# Designing a minibinder for a Roadblock/LAMTOR2 domain protein

The target is a bacterial Roadblock/LAMTOR2 domain-containing protein.

Target sequence: MNIQKLNGCLEGLRKDLGDGLLASSIVSTDDGQVLVATDRSNTAGATLLNEITASIREGLKTYPVELGQYYYIDVAGNMGILAIPFGDYQWAIVVNKKQVKLGLLLNVVLPNIINAFEDAVVS

Starting binder: SRSVEELRERFIELGEEIQEENPSPELEEMIKEAKEEKSKYNAFTLALLFIALLEIWLKSKGYIQ

Structure prediction before any mutation:
């Protein structure tokens, strides 16, 4: 895991989404430690998302399936939340749905940012 | 990896933190139920409870209505 590359992930995400990015952070899933964040004073959402992921994974243990590369929560109002678990880390991304269309996020932005994230984690 | 019991205890902990800052009768009842009815919970119901807690927190911060 390379902290400078993780910061690069957040910088690249801001370039891709502009003002459509409301918040983002990358946490260690083992202890919930926030490694990098767009706003370190406002990370409770990432903590809750980490628990959502952990709960889903625990439930899936009784089935022959695993959580894939990401999941997305469409929140009422103008907010969308993208969770990208990889290895012992999770990238939480909060977007304004009025500015960031789901098709752009999943088909254009996500493939690029996943590659950078995986590289930062394995480095 | 986290057990169902560890996840339930974590829900109570985080729920109480949010309740302390922004009291809600609905969250108070969710926390009470989580403490008292342990056999009612599995991992998927806890995932749904954490999603509910996330939405309560977002509403309390004014991010959604």
């Amino acid at each position: 895991m390379n902290i400078q590359k993780l910061n690069g992930c957040l910088e690249g995400l801001r370039k891709d989404l502009g003002d459509g990015l409301l918040a983002s952070s990358i946490v260690s899933t083992d202890d919930g430690q926030v490694l990098v964040a767009t706003d370190r004073s406002n990370t409770a959402g990432a903590t809750l998302l980490n628990e959502i992921t952990a709960s889903i994974r625990e439930g899936l243990k009784t089935y022959p399936v695993e959580l894939g590369q990401y999941y997305y929560i469409d929140v009422a109002g103008n907010m969308g939340i993208l969770a990208i678990p990889f290895g012992d880390y999770q990238w939480a991304i909060v977007v304004n749905k009025k500015q960031v269309k789901l098709g752009l996020l999943l088909n254009v932005v996500l493939p690029n940012i996943i590659n950078a994230f995986e590289d930062a984690v394995v480095s | 990896s986290r057990s169902v019991e560890e996840l339930r205890e974590r829900f109570i902990e985080l729920g109480e933190e949010i309740q302390e800052e922004n009291p809600s009768p609905e969250l108070e009842e969710m926390i009470k139920e989580a403490k008292e009815e342990k056999s009612k919970y599995n991992a998927f119901t806890l995932a749904l409870l954490f999603i509910a807690l996330l939405e309560i927190w977002l509403k309390s911060k004014g991010y959604i209505q």

All structures and binding effects here are computed predictions, not measurements.

## 1. What does L14P+A43L do?

In the starting design, our baseline, binder Leu14 rests on target Thr47 and Leu48, and binder Ala43 on target Glu58. The candidate ranks far lower, and its position on the target is uncertain. Proline probably disrupts the first helix, while leucine may crowd Glu58.

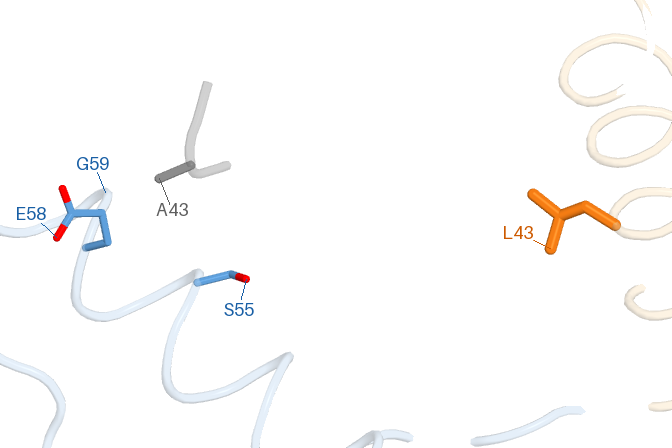
A43L is overlaid on the baseline pose near target Ser55, Glu58 and Gly59, with the old side chain gray, the new one orange and target residues blue. Here and below, any dashes link polar atoms that lie close in one sampled model; only those that persist from model to model count as bonds in the text.

## 2. How does L14M+L58R fare?

Binder Leu14 changes again, along with Leu58, which meets target Val75 and Met79. The swaps are expected to hurt badly, and no reliable binding arrangement emerges. Arginine may be the larger problem, since it brings charge to a hydrophobic patch.

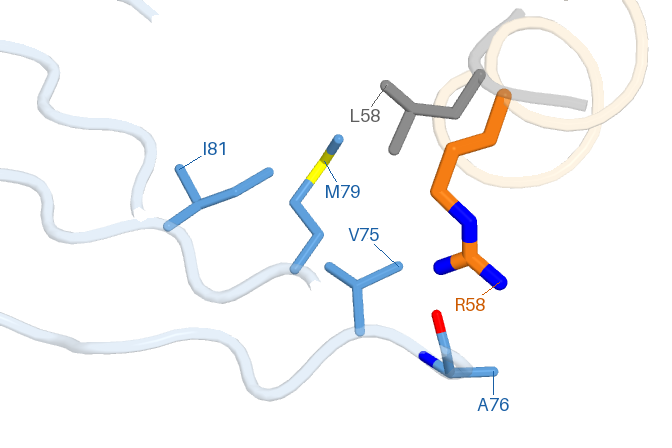
L58R is overlaid on the baseline pose near target Val75, Ala76, Met79 and Ile81.

## 3. What comes of R2H+Y63T?

Binder Arg2 forms a salt bridge with target Glu51 and touches Ala54; binder Tyr63 hydrogen-bonds to target Asn42 and contacts Met79. The candidate is a much poorer predicted binder. His2 only grazes target Glu58, and Thr63 makes no lasting contact. Losing polar anchors at both ends likely outweighs new contacts with target Ile73 and Val75.

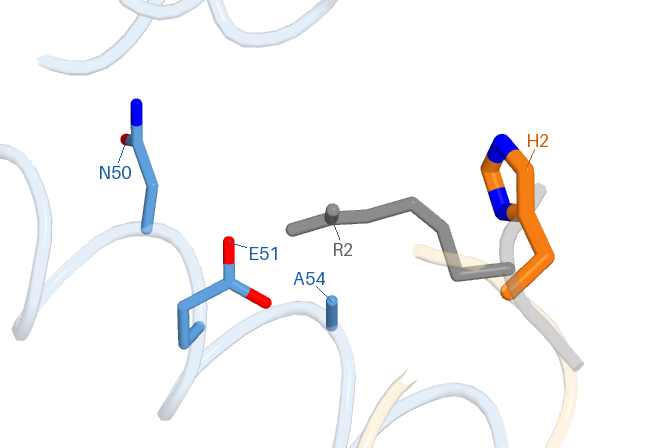
R2H is shown with target Asn50, Glu51 and Ala54.

## 4. What about S3H+F50Q?

Binder Ser3 brushes target Glu58, and binder Phe50 lies against target Glu51 and Ile52. This pair is predicted to impair binding severely. His3 gains a hydrogen bond to Glu58 and Gln50 keeps the same neighbours, but a polar amide probably covers Ile52 less well than an aromatic ring.

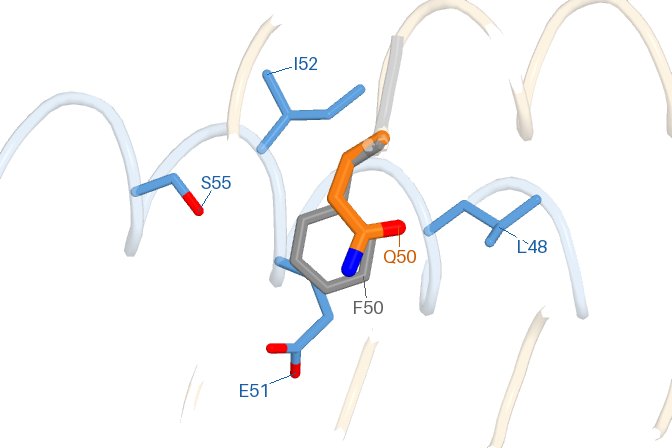
F50Q is shown with target Leu48, Glu51, Ile52 and Ser55.

## 5. Where does R2L+R10S rank?

Binder Arg2 and Arg10 both form salt bridges with target Glu51. The candidate ranks far below the baseline. Ser10 hydrogen-bonds to Glu51, while Leu2 merely skims it and Glu58. Removing both positive charges from this acidic spot is the likely cost.

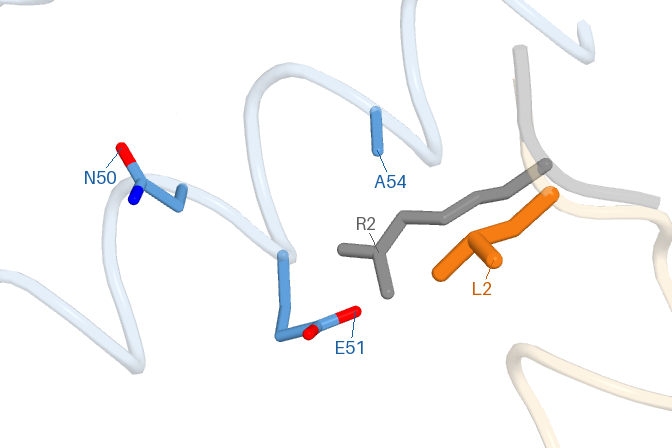
R2L is shown with target Asn50, Glu51 and Ala54.

## 6. How does S1N+L58I compare?

Binder Ser1 hydrogen-bonds to target Lys61, and binder Leu58 sits against target Val75 and Met79. The candidate is predicted to bind more weakly. Yet Asn1 keeps the hydrogen bond, and Ile58 keeps both partners while adding target Ile81. The contacts do not explain the decline.

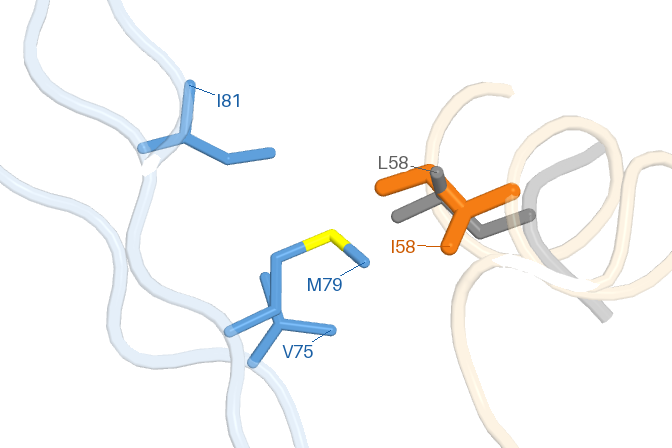
L58I is shown with target Val75, Met79 and Ile81.

## 7. What happens with L54T+L58V?

Binder Leu54 touches target Leu48 and Ile81, alongside Leu58 on target Val75 and Met79. Predicted binding is about the same, so the baseline stays. Thr54 meets Met79 and Ile81, Val58 retains Met79, and binder Leu14 shifts to target Ala44. This patch seems able to accommodate smaller, uncharged side chains through some rearrangement.

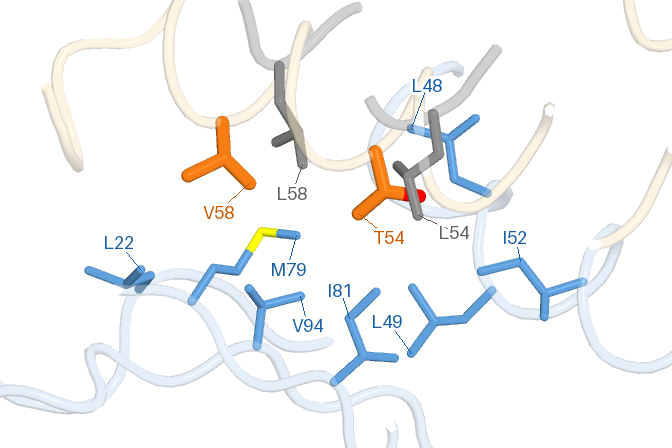
L54T+L58V is shown with target residues including Leu48, Ile52, Met79 and Ile81.

## 8. What is the effect of Q19N+L48K?

Neither binder Gln19 nor binder Leu48 has a stable contact with the target. The swaps are expected to help, and the candidate becomes the baseline. The new residues also stay off the interface, but binder Ile18 now reaches target Leu48, and binder Ile51 reaches target Ile73. Both contacts also appear in lower-ranked candidates, so they cannot alone explain the gain.

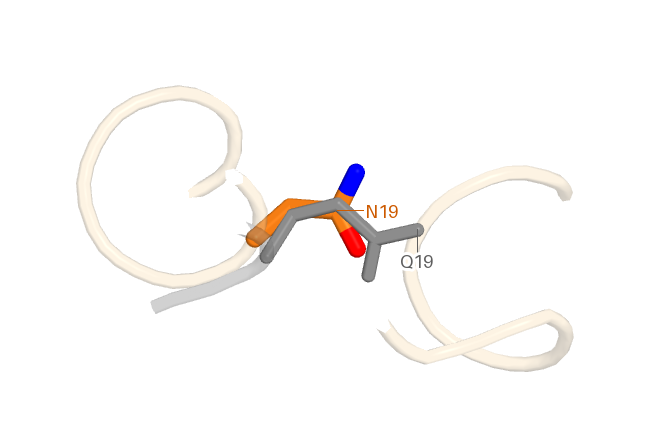
Q19N is shown, with no target residue close enough to draw.

## 9. How does R2Y+L7Y perform?

Binder Arg2 pairs with target Glu51, and binder Leu7 nestles against target Ala54, Ser55 and Glu58. The candidate is predicted to bind far more weakly, with no dependable placement. Tyrosine cannot form the salt bridge, and its ring may be too bulky for the space Leu7 fills.

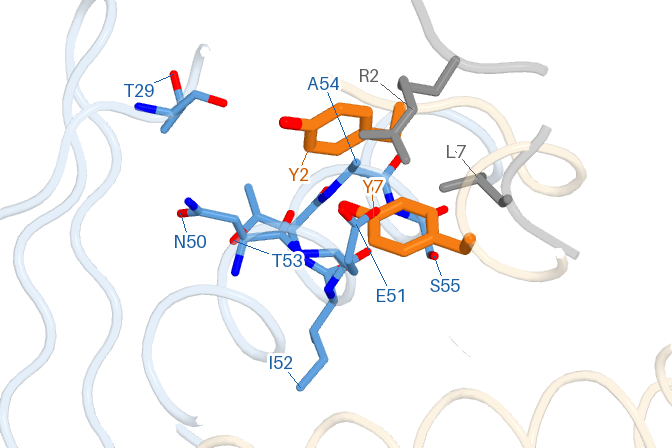
R2Y+L7Y is overlaid on the baseline pose near target residues including Glu51, Ala54 and Ser55.

## 10. What does F44W+F50I change?

Binder Phe44 covers target Gly59, Leu60 and Tyr63, while binder Phe50 meets target Glu51 and Ile52. The result is a poorer predicted binder. Trp44 trades Tyr63 for target Ile56, and Ile50 adds target Leu48. Both remain hydrophobic, which suggests that shape matters too, though the swaps cannot be separated.

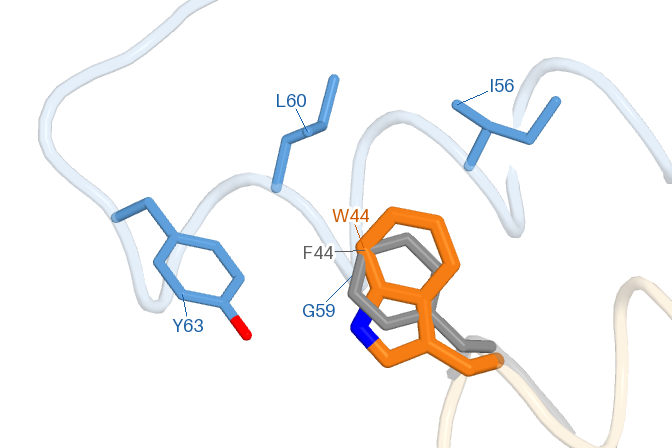
F44W is shown with target Ile56, Gly59, Leu60 and Tyr63.

## 11. What follows from A47F+Y63Q?

In this baseline, binder Ala47 lightly contacts target Ile52, Ser55 and Ile56, and binder Tyr63 grazes target Asn42 and Met79. The candidate ranks much lower, and the model cannot dock it with confidence. A phenyl ring probably lacks room where alanine faces the target helix.

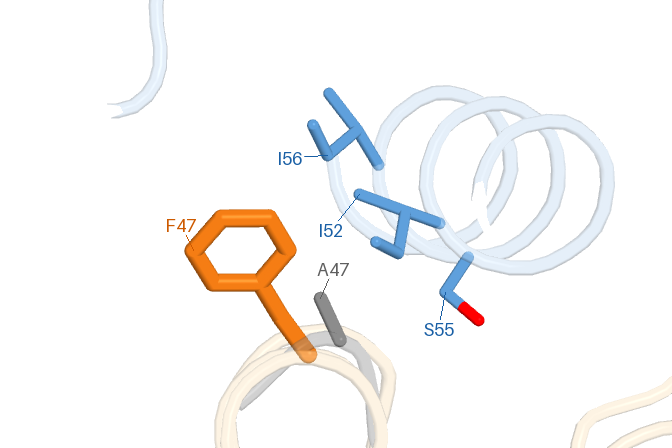
A47F is overlaid on the baseline pose near target Ile52, Ser55 and Ile56.

## 12. How does L14A+A47S turn out?

Binder Leu14 leans on target Thr47, and binder Ala47 sits near target Ile52, Ser55 and Ile56. The pair is predicted to impair binding greatly. Ser47 keeps those faint contacts and Ala14 only brushes target Leu48, which loses its contacts with binder Ile18 and Trp57. Leaving Leu48 less covered may be costly, as may placing a hydroxyl beside isoleucines.

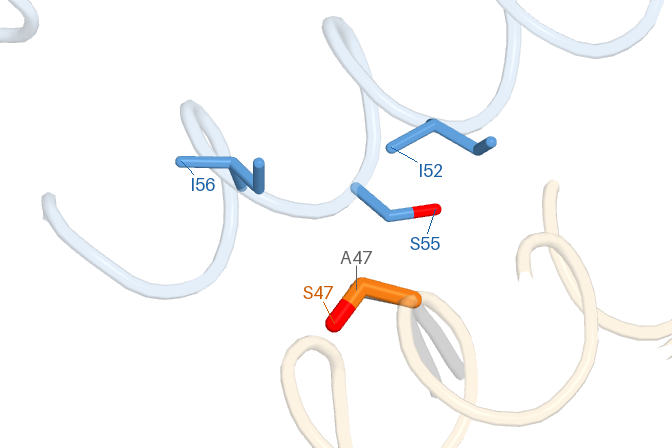
A47S is shown with target Ile52, Ser55 and Ile56.

## 13. What does R2K+F50V bring?

Binder Arg2 bridges to target Glu51, and binder Phe50 contacts Glu51 and Ile52. The candidate is a far poorer predicted binder. Lys2 preserves the salt bridge, and Val50 keeps both neighbours while adding target Leu48, so lost partners are not the explanation. Valine may fill too little space, or lysine may pair less well than arginine.

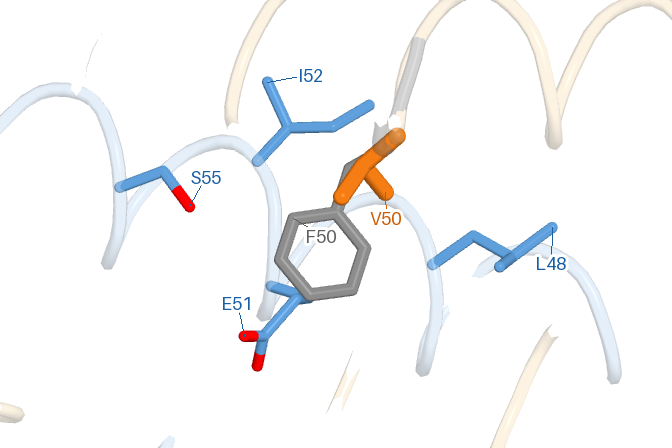
F50V is shown with target Leu48, Glu51, Ile52 and Ser55.

## 14. Where does S3T+S39E land?

Binder Ser3 just reaches target Glu58, and binder Ser39 has no consistent target partner. This candidate ranks higher and is carried forward as the baseline. Thr3 still only skims Glu58, and Glu39 remains off the interface. Both lie in loops and may affect the binder's own shape, but the contacts offer no explanation.

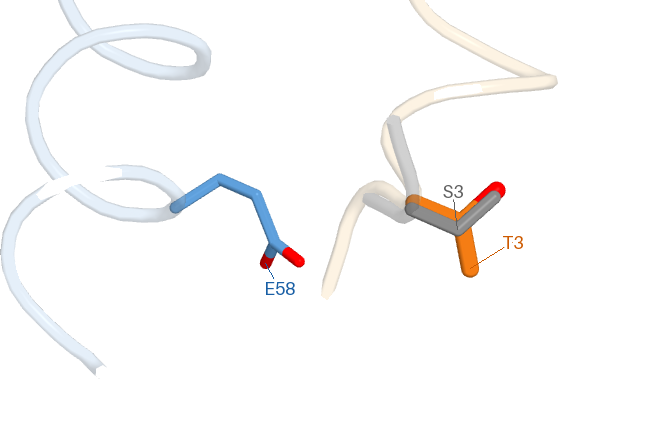
S3T is shown with target Glu58.

## 15. And what of E5D+T45K?

Binder Glu5 in the first helix and Thr45 in the third make no persistent target contact. The candidate is predicted to bind more tightly, making it the new baseline. Neither Asp5 nor Lys45 engages the target, so the benefit is presumably indirect. Aspartate suits the start of a helix, and lysine favors helices more than threonine does.

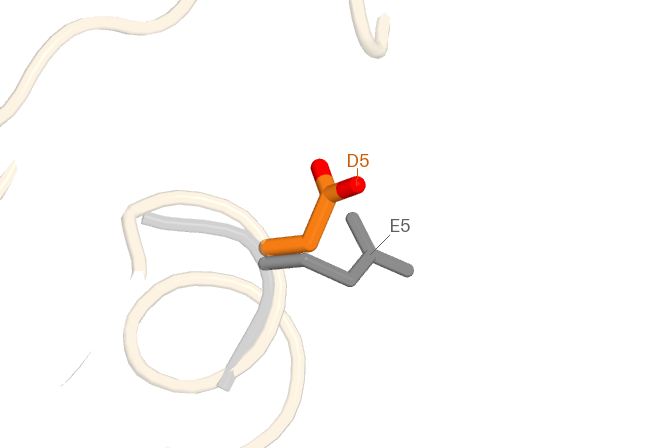
E5D is shown, with no target residue close enough to draw.

## 16. What results from R10N+F50R?

Binder Arg10 lies along target Glu51 and forms a salt bridge with it, while binder Phe50 touches Glu51 and Ile52. These swaps are expected to hurt substantially, leaving the binding position unresolved. Asparagine cannot supply the salt bridge, and arginine at position 50 likely puts charge against hydrophobic Ile52.

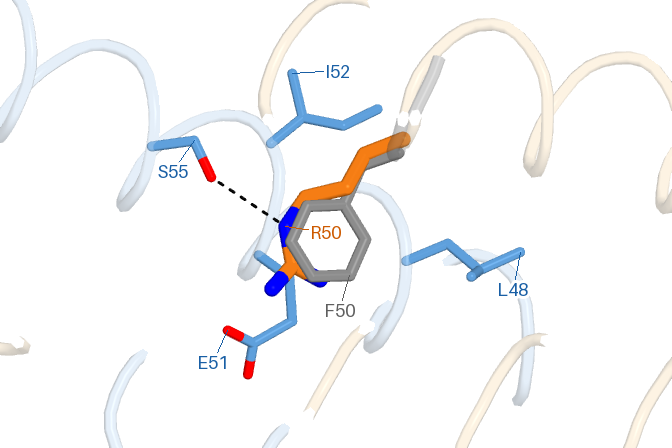
F50R is overlaid on the baseline pose near target Leu48, Glu51, Ile52 and Ser55.

## Which design ranks highest, and what does the target want?

Candidate 15 is the best, carrying S3T+E5D+Q19N+S39E+T45K+L48K. It ranks far above the start and has a confidently predicted interface.

Final binder: SRTVDELRERFIELGEEINEENPSPELEEMIKEAKEEKEKYNAFKLAKLFIALLEIWLKSKGYIQ

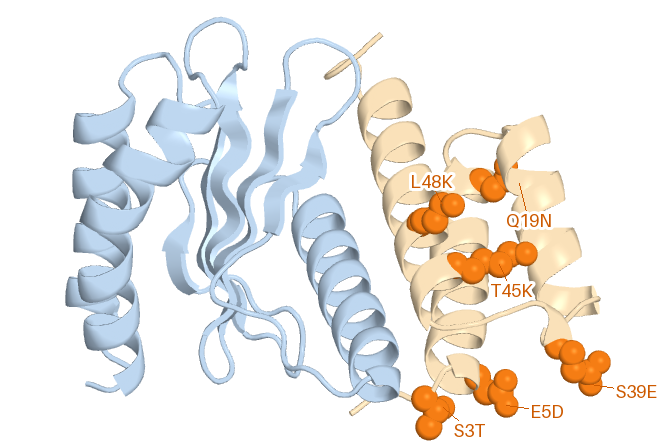
The final complex shows the target in pale blue, the binder in pale orange and the side chains that differ from the start as orange spheres.

The predictions favor keeping the original interface and tuning positions with little or no target contact. Because swaps come in pairs, each position's preference is an inference.

They favor binder Arg2 and Arg10 at target Glu51, and Phe50 over target Glu51 and Ile52; every candidate replacing any of the three ranks lower. Binder Leu7, Leu14 and Phe44 supply hydrophobic cover along the same target helix, while small Ala43 and Ala47 suit its close approach at Glu58 and Ser55.

Binder Leu53, Leu54 and Trp57 surround target Leu48, and binder Ile51, Leu58 and Ile64 reach the hydrophobic patch of target Ile73, Val75 and Met79. Of these, only positions 54 and 58 are varied, and together they tolerate smaller, uncharged residues.

The predictions argue against proline in the first helix, extra bulk at binder positions 7, 43 or 47, charge against hydrophobic target residues, and giving up the Glu51 salt bridges.